The binder, an antibody Fv, covered a patch of β-strands and neighbouring loops on the ribonuclease P protein component of an unclassified Parcubacteria organism. All structures and outcomes described here were predicted by computation, not measured.

Target sequence: MLSRANRLPRAGFEQNTGLRRTASRYFSMAYILKAPISGGAVVVSKKIAKKAVDRHLLKRRIKAILKPWCVSGRVIIIHARPGAAELPFTEMETELTALLQQSFPSGTMYTI

Starting binder: VH: QVQLQESGPGLVAPSQSLSITCTVSGFSLSDSNVNWVRQPPGKGLEWLGMISDQGKLYYNSALKSRLSISKDNSKSQVFLKMNSLHTDDTARYYCARTENITLEYWGQGTTVTVSS VL: DIVLTQSPASLSASVGETVTITCRASGNMNGFVAWYQQKQGKSPQLLVYYTYILADGVPSRFSGSGSGTQYSLKINSLQPDDFGSYYCQHNLWSFTFGGGTKLEIK

Structure prediction before any mutation:
Amino acid sequence: MLSRANRLPRAGFEQNTGLRRTASRYFSMAYILKAPISGGAVVVSKKIAKKAVDRHLLKRRIKAILKPWCVSGRVIIIHARPGAAELPFTEMETELTALLQQSFPSGTMYTI
Amino acid sequence: QVQLQESGPGLVAPSQSLSITCTVSGFSLSDSNVNWVRQPPGKGLEWLGMISDQGKLYYNSALKSRLSISKDNSKSQVFLKMNSLHTDDTARYYCARTENITLEYWGQGTTVTVSS
Amino acid sequence: DIVLTQSPASLSASVGETVTITCRASGNMNGFVAWYQQKQGKSPQLLVYYTYILADGVPSRFSGSGSGTQYSLKINSLQPDDFGSYYCQHNLWSFTFGGGTKLEIK
Repeated sequence: MLSRANRLPRAGFEQNTGLRRTASRYFSMAYILKAPISGGAVVVSKKIAKKAVDRHLLKRRIKAILKPWCVSGRVIIIHARPGAAELPFTEMETELTALLQQSFPSGTMYTI
Repeated sequence: QVQLQESGPGLVAPSQSLSITCTVSGFSLSDSNVNWVRQPPGKGLEWLGMISDQGKLYYNSALKSRLSISKDNSKSQVFLKMNSLHTDDTARYYCARTENITLEYWGQGTTVTVSS
Repeated sequence: DIVLTQSPASLSASVGETVTITCRASGNMNGFVAWYQQKQGKSPQLLVYYTYILADGVPSRFSGSGSGTQYSLKINSLQPDDFGSYYCQHNLWSFTFGGGTKLEIK
């Protein structure tokens, strides 16, 4: 096969990560626009929610909002900031979606 | 429950081809990256390749000429093929699903012995 | 591809001790490092990802740290169940594993 469809990208080998950072009131985000895989991670420390059940709930809610965005080679890492555990889900979704829309120019499941 | 299970031939002769099937349950292959990893007896882990949720293929550069990964989303199966086997290809072969950018869910693995 | 070198290759320690395993890379990993535990005869299990995030169900006596080209896994107060092999992996630009560290009971 003269033209190989895929190897691990040489651009990825020669580049730094392309890791970018931004934040909103209740979330900080580290992200990559285009990586070999898509994925996400959520960090909720004891500073954010003291009880383990509350941390698990917050992680689950943030992961649910992130999952549709973790496509097309996007890597997204969210750290909750103080006050995030007390947000209603609708406000959390609004803030995270705005942060994600600002960070990923077009080509999302939300191509409004 | 997320589960992965490998099924392979057990014993294969040198110079022939290896085919292993990873059957998955508890998730959709259209939403997940699946990796192949092997481990020779008494040795460390070696990443072989990955098929992404989007169907993109990535291979270990040292083995790429001999590897082929594919999937069938409707059957919930991922396939590994390796050509031109050597006795050095004797190993336990795992499939693993990426979650949180890492290999969070692993199959039990299947042992393949390459011997005449 | 990024080459990962784990040290030590093997380590003997007693229950209750604290141990540290290191993973050095040939290029910057920018925090995209995972750690896996493998007990004899079992599949690997994820312990830590993105340098320091514990996988679900992993005890807090495990911790990860590092930056750039050097990363570590620390295990406080070793338990009998912690003996086995440990692997680091870069998981963004290449997916190579370190050579492994075998942790044995002294």

The prefixes H: and L: mark the binder's heavy and light chains, each numbered sequentially, and unprefixed residues belong to the target. Each round was built on and compared with the best design so far, called the reference.

## Round 1: H:Q54V and H:Y58E

In CDR-H2, H:Q54, which grazed S72, became valine, and H:Y58, which rested on P36, became glutamate. In the prediction, the mutant looked no better or worse, and the starting design remained the reference. The pose shifted, with H:V54 reaching Y110 and H:E58 still on P36, while L:Y49 left A41. These gains and losses may have cancelled.

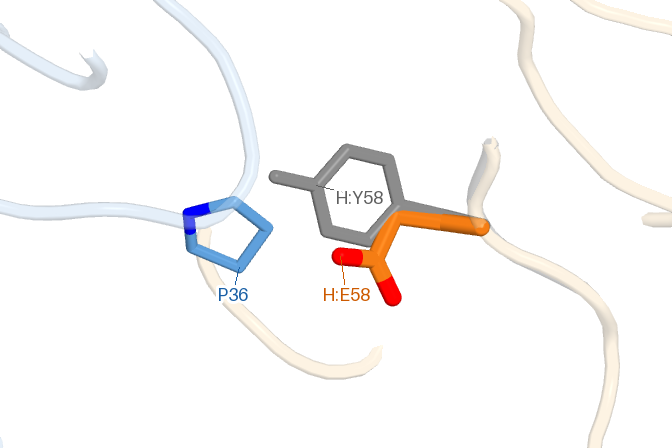
H:Y58E beside P36, with the old binder laid onto the new pose, the old side chain gray, the new one orange and target residues blue. Only one of the repeated predictions is pictured each time, with dashes for its possible hydrogen bonds; a bond that most other predictions lack is treated as absent in the text.

## Round 2: L:N30D

L:N30, in CDR-L1, lightly touched N16, T17 and L19 before it became aspartate. The computed verdict was a gain, and the mutant became the reference. In an altered pose, L:D30 formed a hydrogen bond to T17. A carboxylate is a strong acceptor, which plausibly turned a loose contact into a defined one.

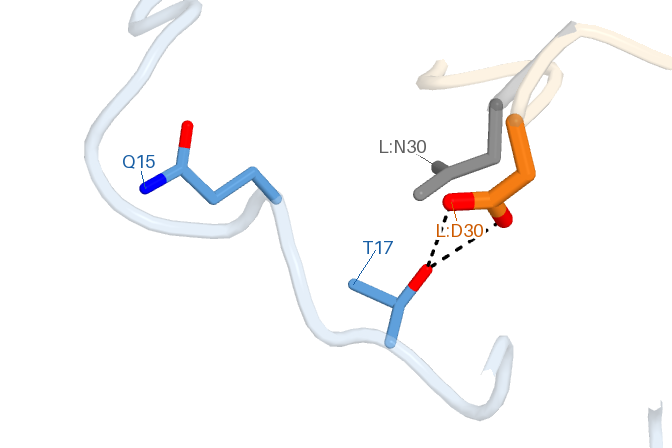
L:N30D near Q15 and T17, with the old binder laid onto the new pose.

## Round 3: L:N28D

The same substitution was made at L:N28, which brushed E14. This variant was predicted to be less able to bind and was discarded. The binder moved, and L:D28 had no stable contact. Repulsion between the new carboxylate and that of E14 was a likely cause.

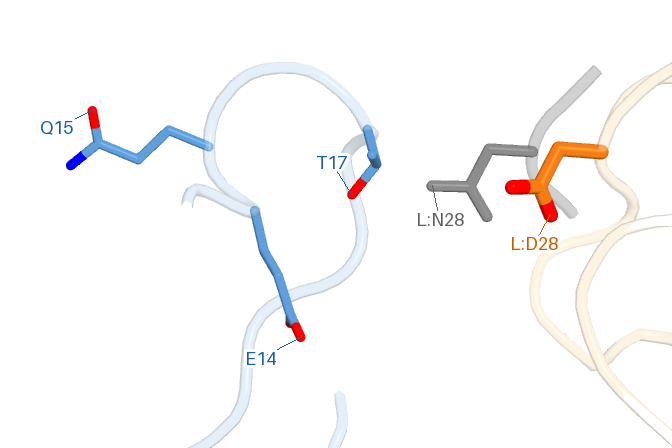
L:N28D near E14, Q15 and T17.

## Round 4: H:S52N and H:L103M

Neither H:S52 in CDR-H2 nor H:L103 in CDR-H3 had a steady target partner. Changing them to asparagine and methionine was predicted to enhance binding, and both mutations were carried forward.

As the pose adjusted, H:N52 formed a hydrogen bond to the P36 backbone and H:Y58 lost one. H:M50 gained packing against P36, and H:I101 against I37 and V75. The longer amide may have reached the backbone where serine could not, although H:M103, still without a contact, could have helped indirectly.

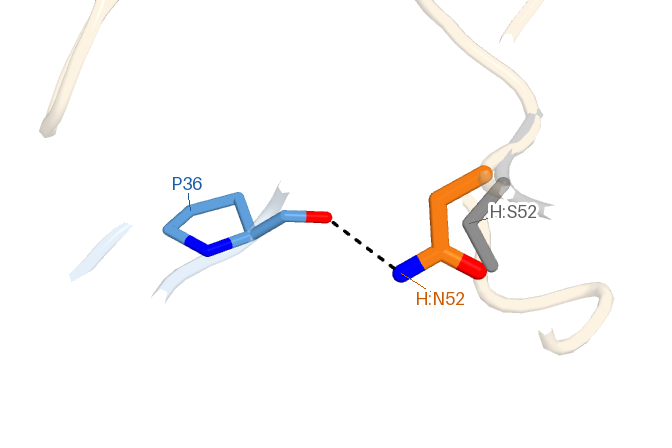
H:S52N beside P36, with the old binder laid onto the new pose.

## Round 5: H:N52D and L:Y52H

H:N52, bonded to the P36 backbone, became aspartate. In CDR-L2, L:Y52, which lay against V43 and hydrogen-bonded to H79, became histidine. The modelled mutant looked like a step backward and was dropped.

Neither new residue held a contact. The displaced binder gained salt bridges from H:D31 to K67 and H:E99 to K63, but lost some packing on P36 and I37. Aspartate cannot donate to a backbone carbonyl, and histidine is shorter than tyrosine, so either could have been responsible.

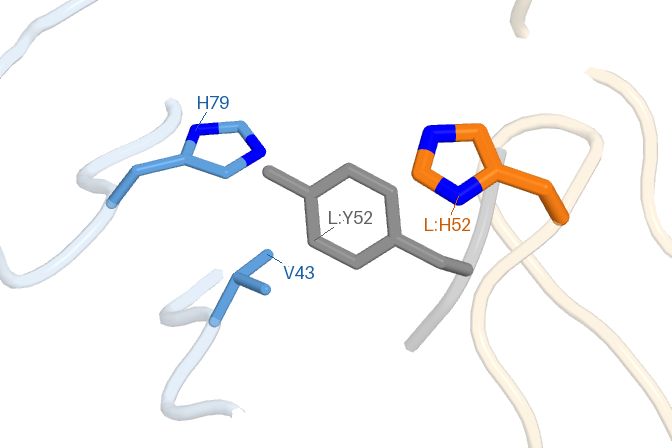
L:Y52H near V43 and H79.

## Round 6: H:L57S, L:D30V, L:I53M and L:S94E

Of the residues replaced, L:D30 by now leaned on L19 and L:I53 on V43, while H:L57 and L:S94 had no lasting contacts. The predicted result was a large loss, so the reference stood.

L:V30 met T17, L:M53 stayed on V43, L:E94 grazed R10 and H:S57 remained free. With the change of pose, L:Y52 lost its bond to H79 and L:F95 left P36. Those losses may have mattered, but no single mutation could be blamed.

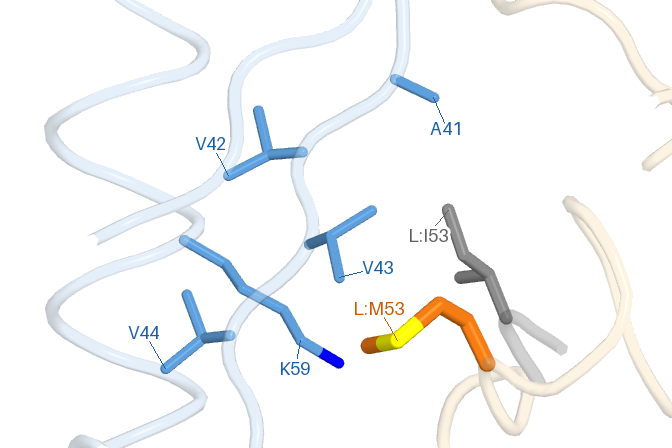
L:I53M near A41, V43 and K59.

## Round 7: L:W93Y

Tyrosine replaced L:W93 of CDR-L3, which spanned F13, T17, I32, A35 and P36. The variant was expected to bind about as well and was not adopted.

The smaller ring kept T17, A35 and P36 and added a hydrogen bond to the T17 backbone. The shifted pose also brought L:D30 and L:L92 onto T17, while H:I101 left I37. A closer hold on T17 apparently made up for the lost packing.

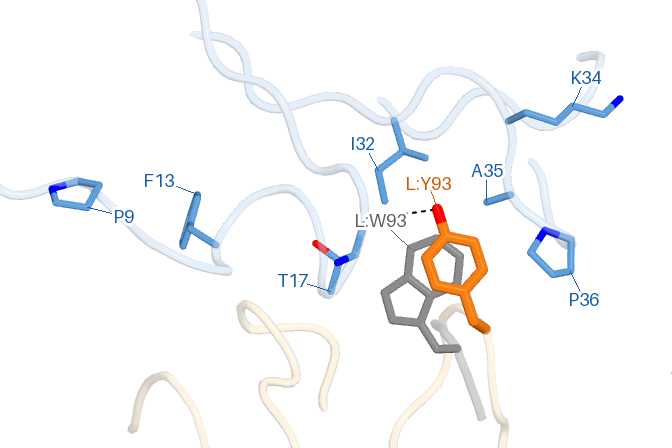
L:W93Y among F13, T17, I32, A35 and P36.

## Round 8: H:L57G, H:I101W, L:F32Q and L:F95H

H:L57 had no regular partner, but the other mutated residues sat in the interface. H:I101 touched I37, G39 and V75; L:F32 covered L19, I32, V75 and I77; and L:F95 lay on P36 and I37. Predicted binding fell sharply, and the variant was rejected.

Its pose was too uncertain for contacts to be assigned. Polar glutamine and histidine probably suited this hydrophobic surface poorly, and tryptophan may have been too bulky, but their effects were not separated.

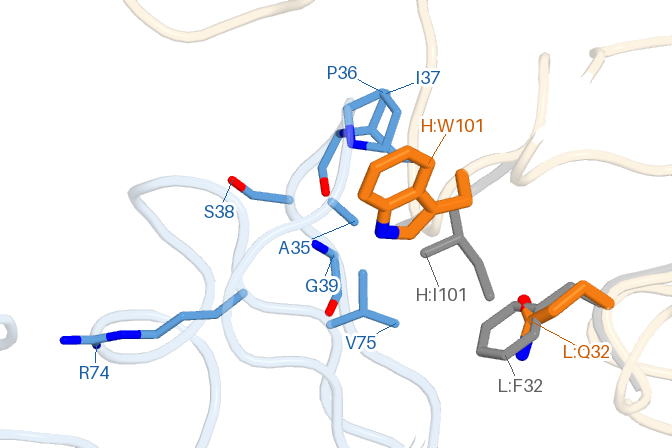
H:I101W and L:F32Q near I37, G39 and V75, with the variant laid onto the earlier design's pose.

## Round 9: H:N52P and L:F95L

Proline replaced H:N52, the partner of the P36 backbone, and leucine replaced L:F95, which contacted P36 and I37. In the model this was a long step backward, and neither was kept.

The binder shifted, leaving H:P52 without a contact and L:L95 on I37 alone. H:N33 also lost I37, and L:W93 lost T17. Proline donates no hydrogen bond and leucine offers less surface than phenylalanine, so both may have loosened the fit around P36.

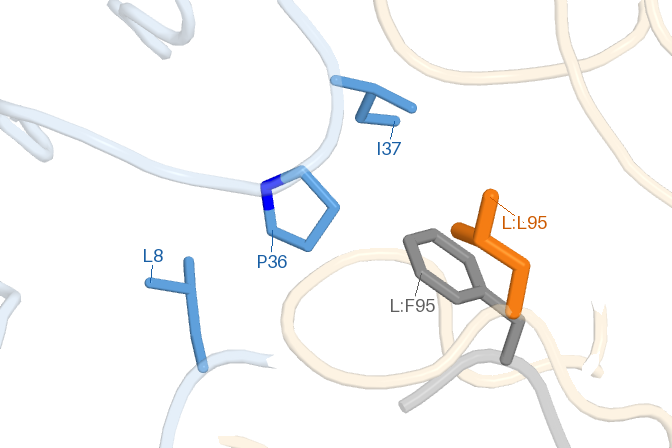
L:F95L near L8, P36 and I37.

## Round 10: L:D30K and L:Y50L

L:D30, against L19, became lysine, and L:Y50, against I77, became leucine. The computed verdict was a heavy loss, leaving the reference unchanged. In the new pose L:K30 found no stable partner, L:L50 still met I77, and L:Y52 slipped off V43. The charge reversal, the removal of the aromatic ring, or both could have unsettled the light chain's fit.

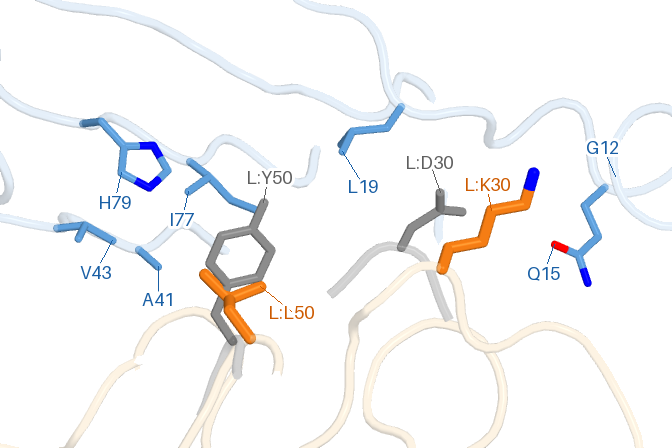
L:Y50L and L:D30K near L19, V43, I77 and H79.

## Round 11: H:K56Q and H:N100G

H:K56, with no steady contact, became glutamine, and H:N100, which skimmed G39 and G40, became glycine. The variant was predicted to be about as able to bind and was set aside. H:Q56 stayed free and H:G100 brushed I37, S38 and G39, while H:N33 left I37 and H:I101 left V75. Neither original side chain seemed essential.

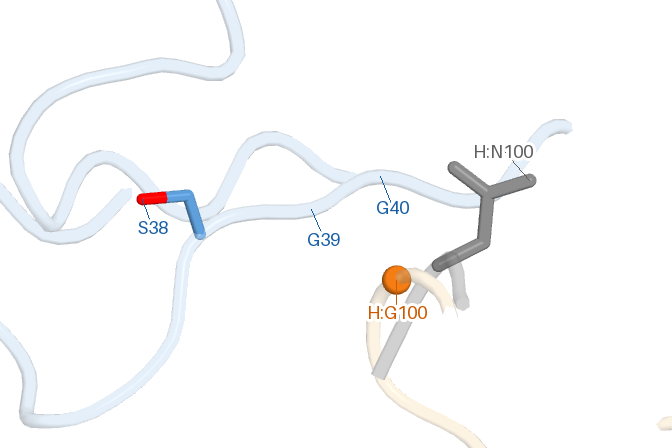
H:N100G beside S38, G39 and G40.

## Round 12: L:M29I

L:M29 in CDR-L1, which did not engage the target, became isoleucine. The mutation had little effect on predicted binding, and the reference was retained. L:I29 made no stable contact either, consistent with a conservative hydrophobic exchange outside the interface.

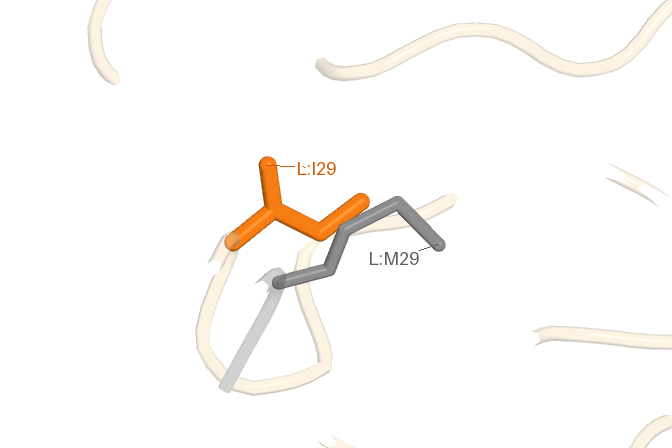
L:M29I, with no target residue close enough to be drawn.

## Round 13: H:Y58F

This mutation removed the hydroxyl from H:Y58, whose ring lay on P36. The modelled mutant looked level with the reference and did not replace it. H:F58 kept the contact, suggesting that the hydroxyl added little at this stage.

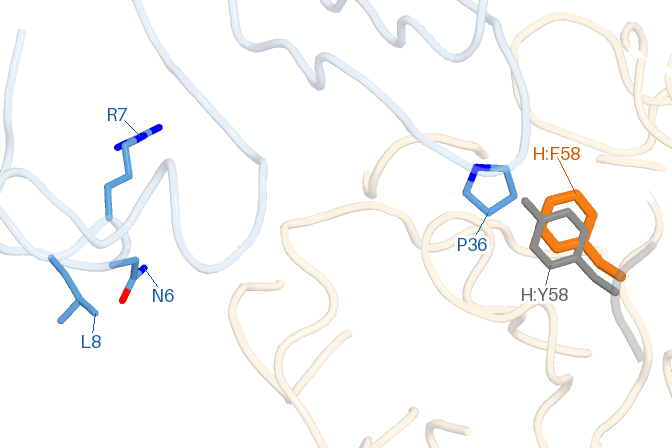
H:Y58F near N6, R7, L8 and P36.

## Round 14: H:T98I, L:M29I, L:A55L and L:W93Y

Before these mutations, H:T98 in CDR-H3 just reached I37, L:M29 and L:A55 had no steady partners, and L:W93 covered F13, T17, I32, A35 and P36. The prediction was a gain, and this combination became the reference.

H:I98 packed against I37, L:I29 grazed T17 and L:L55 stayed free. In the shifted pose, L:Y93 hydrogen-bonded to the T17 backbone and L:D30 regained its bond to T17, while H:I101 left I37 and V75 and L:F95 left P36. L:M29I and L:W93Y had each been neutral alone, so the gain presumably involved H:T98I, L:A55L or cooperation among the mutations. The new hydrophobic contact with I37 was a plausible source, but was never isolated.

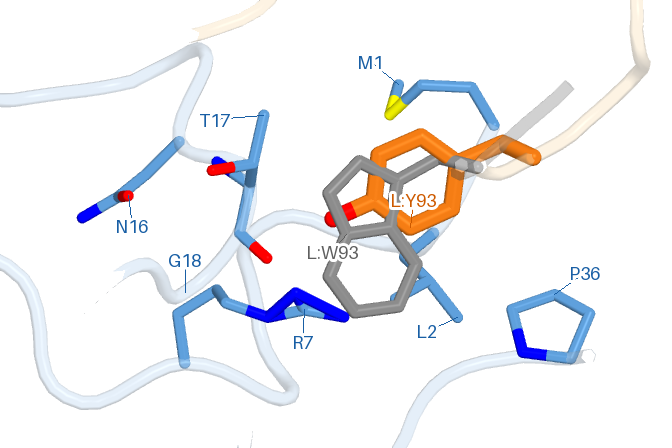
L:W93Y near N16, T17, G18 and P36, with the old binder laid onto the new pose.

## Round 15: L:Y52F and L:L92E

L:Y52, resting on V43 and bonded to H79, became phenylalanine. L:L92, in contact with T17, I32 and A35, became glutamate. The variant was expected to bind less well and was discarded.

L:F52 kept V43 but lacked the hydroxyl for H79, and L:E92 retained only I32. Elsewhere, H:I101 recovered I37 and H:D53 lost a hydrogen bond to S38. Both the missing hydroxyl and a charge on a largely nonpolar patch may have contributed.

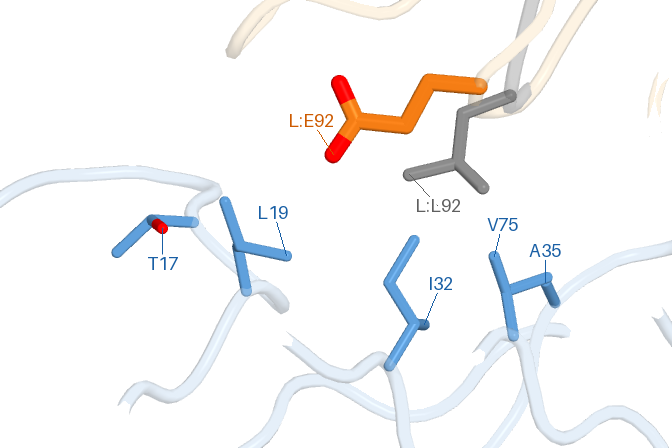
L:L92E among T17, L19, I32, A35 and V75.

## The resulting design

The best design came from round 14 and was predicted to bind far better than the start, with a confidently modelled interface. It carried H:S52N, H:T98I, H:L103M, L:M29I, L:N30D, L:A55L and L:W93Y.

Final binder: VH: QVQLQESGPGLVAPSQSLSITCTVSGFSLSDSNVNWVRQPPGKGLEWLGMINDQGKLYYNSALKSRLSISKDNSKSQVFLKMNSLHTDDTARYYCARIENITMEYWGQGTTVTVSS VL: DIVLTQSPASLSASVGETVTITCRASGNIDGFVAWYQQKQGKSPQLLVYYTYILLDGVPSRFSGSGSGTQYSLKINSLQPDDFGSYYCQHNLYSFTFGGGTKLEIK

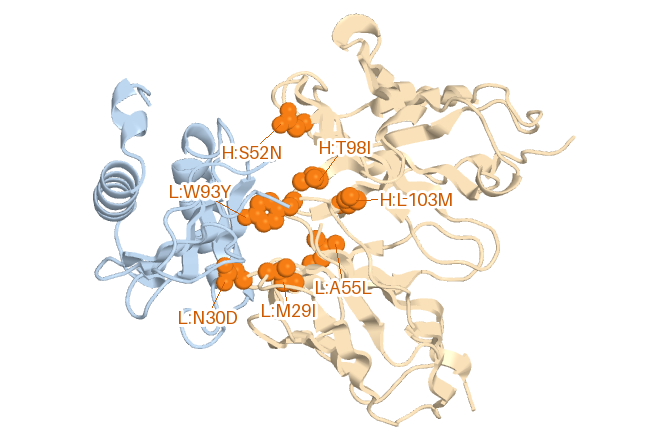
The whole final complex, with the target pale blue, the binder pale orange and side chains that differ from the start as orange spheres.

The predictions favored hydrophobic cover for two parts of the target. The patch formed by L19, I32, V43, V75 and I77 took the aromatic L:F32, L:Y50 and L:Y52 and the aliphatic L:I53 and L:L92. The loop bearing P36 and I37 took H:M50, H:I98 and H:Y58, with H:I101 alongside on G39 and G40. Around this packing, they favored an acceptor at L:D30 for T17, an amide donor at H:N52 for the P36 backbone and a hydroxyl at L:Y52 for H79, while H:D53 bonded to S38. Either L:W93 or L:Y93 served, as did H:Y58 or H:F58.

The predictions disfavored an acid beside E14. They also went against variants that put polar or charged residues on the hydrophobic surface, lost the H:N52 amide or L:Y52 hydroxyl, or replaced L:D30 or L:F95, although those warnings rested on mutations tested only in combination.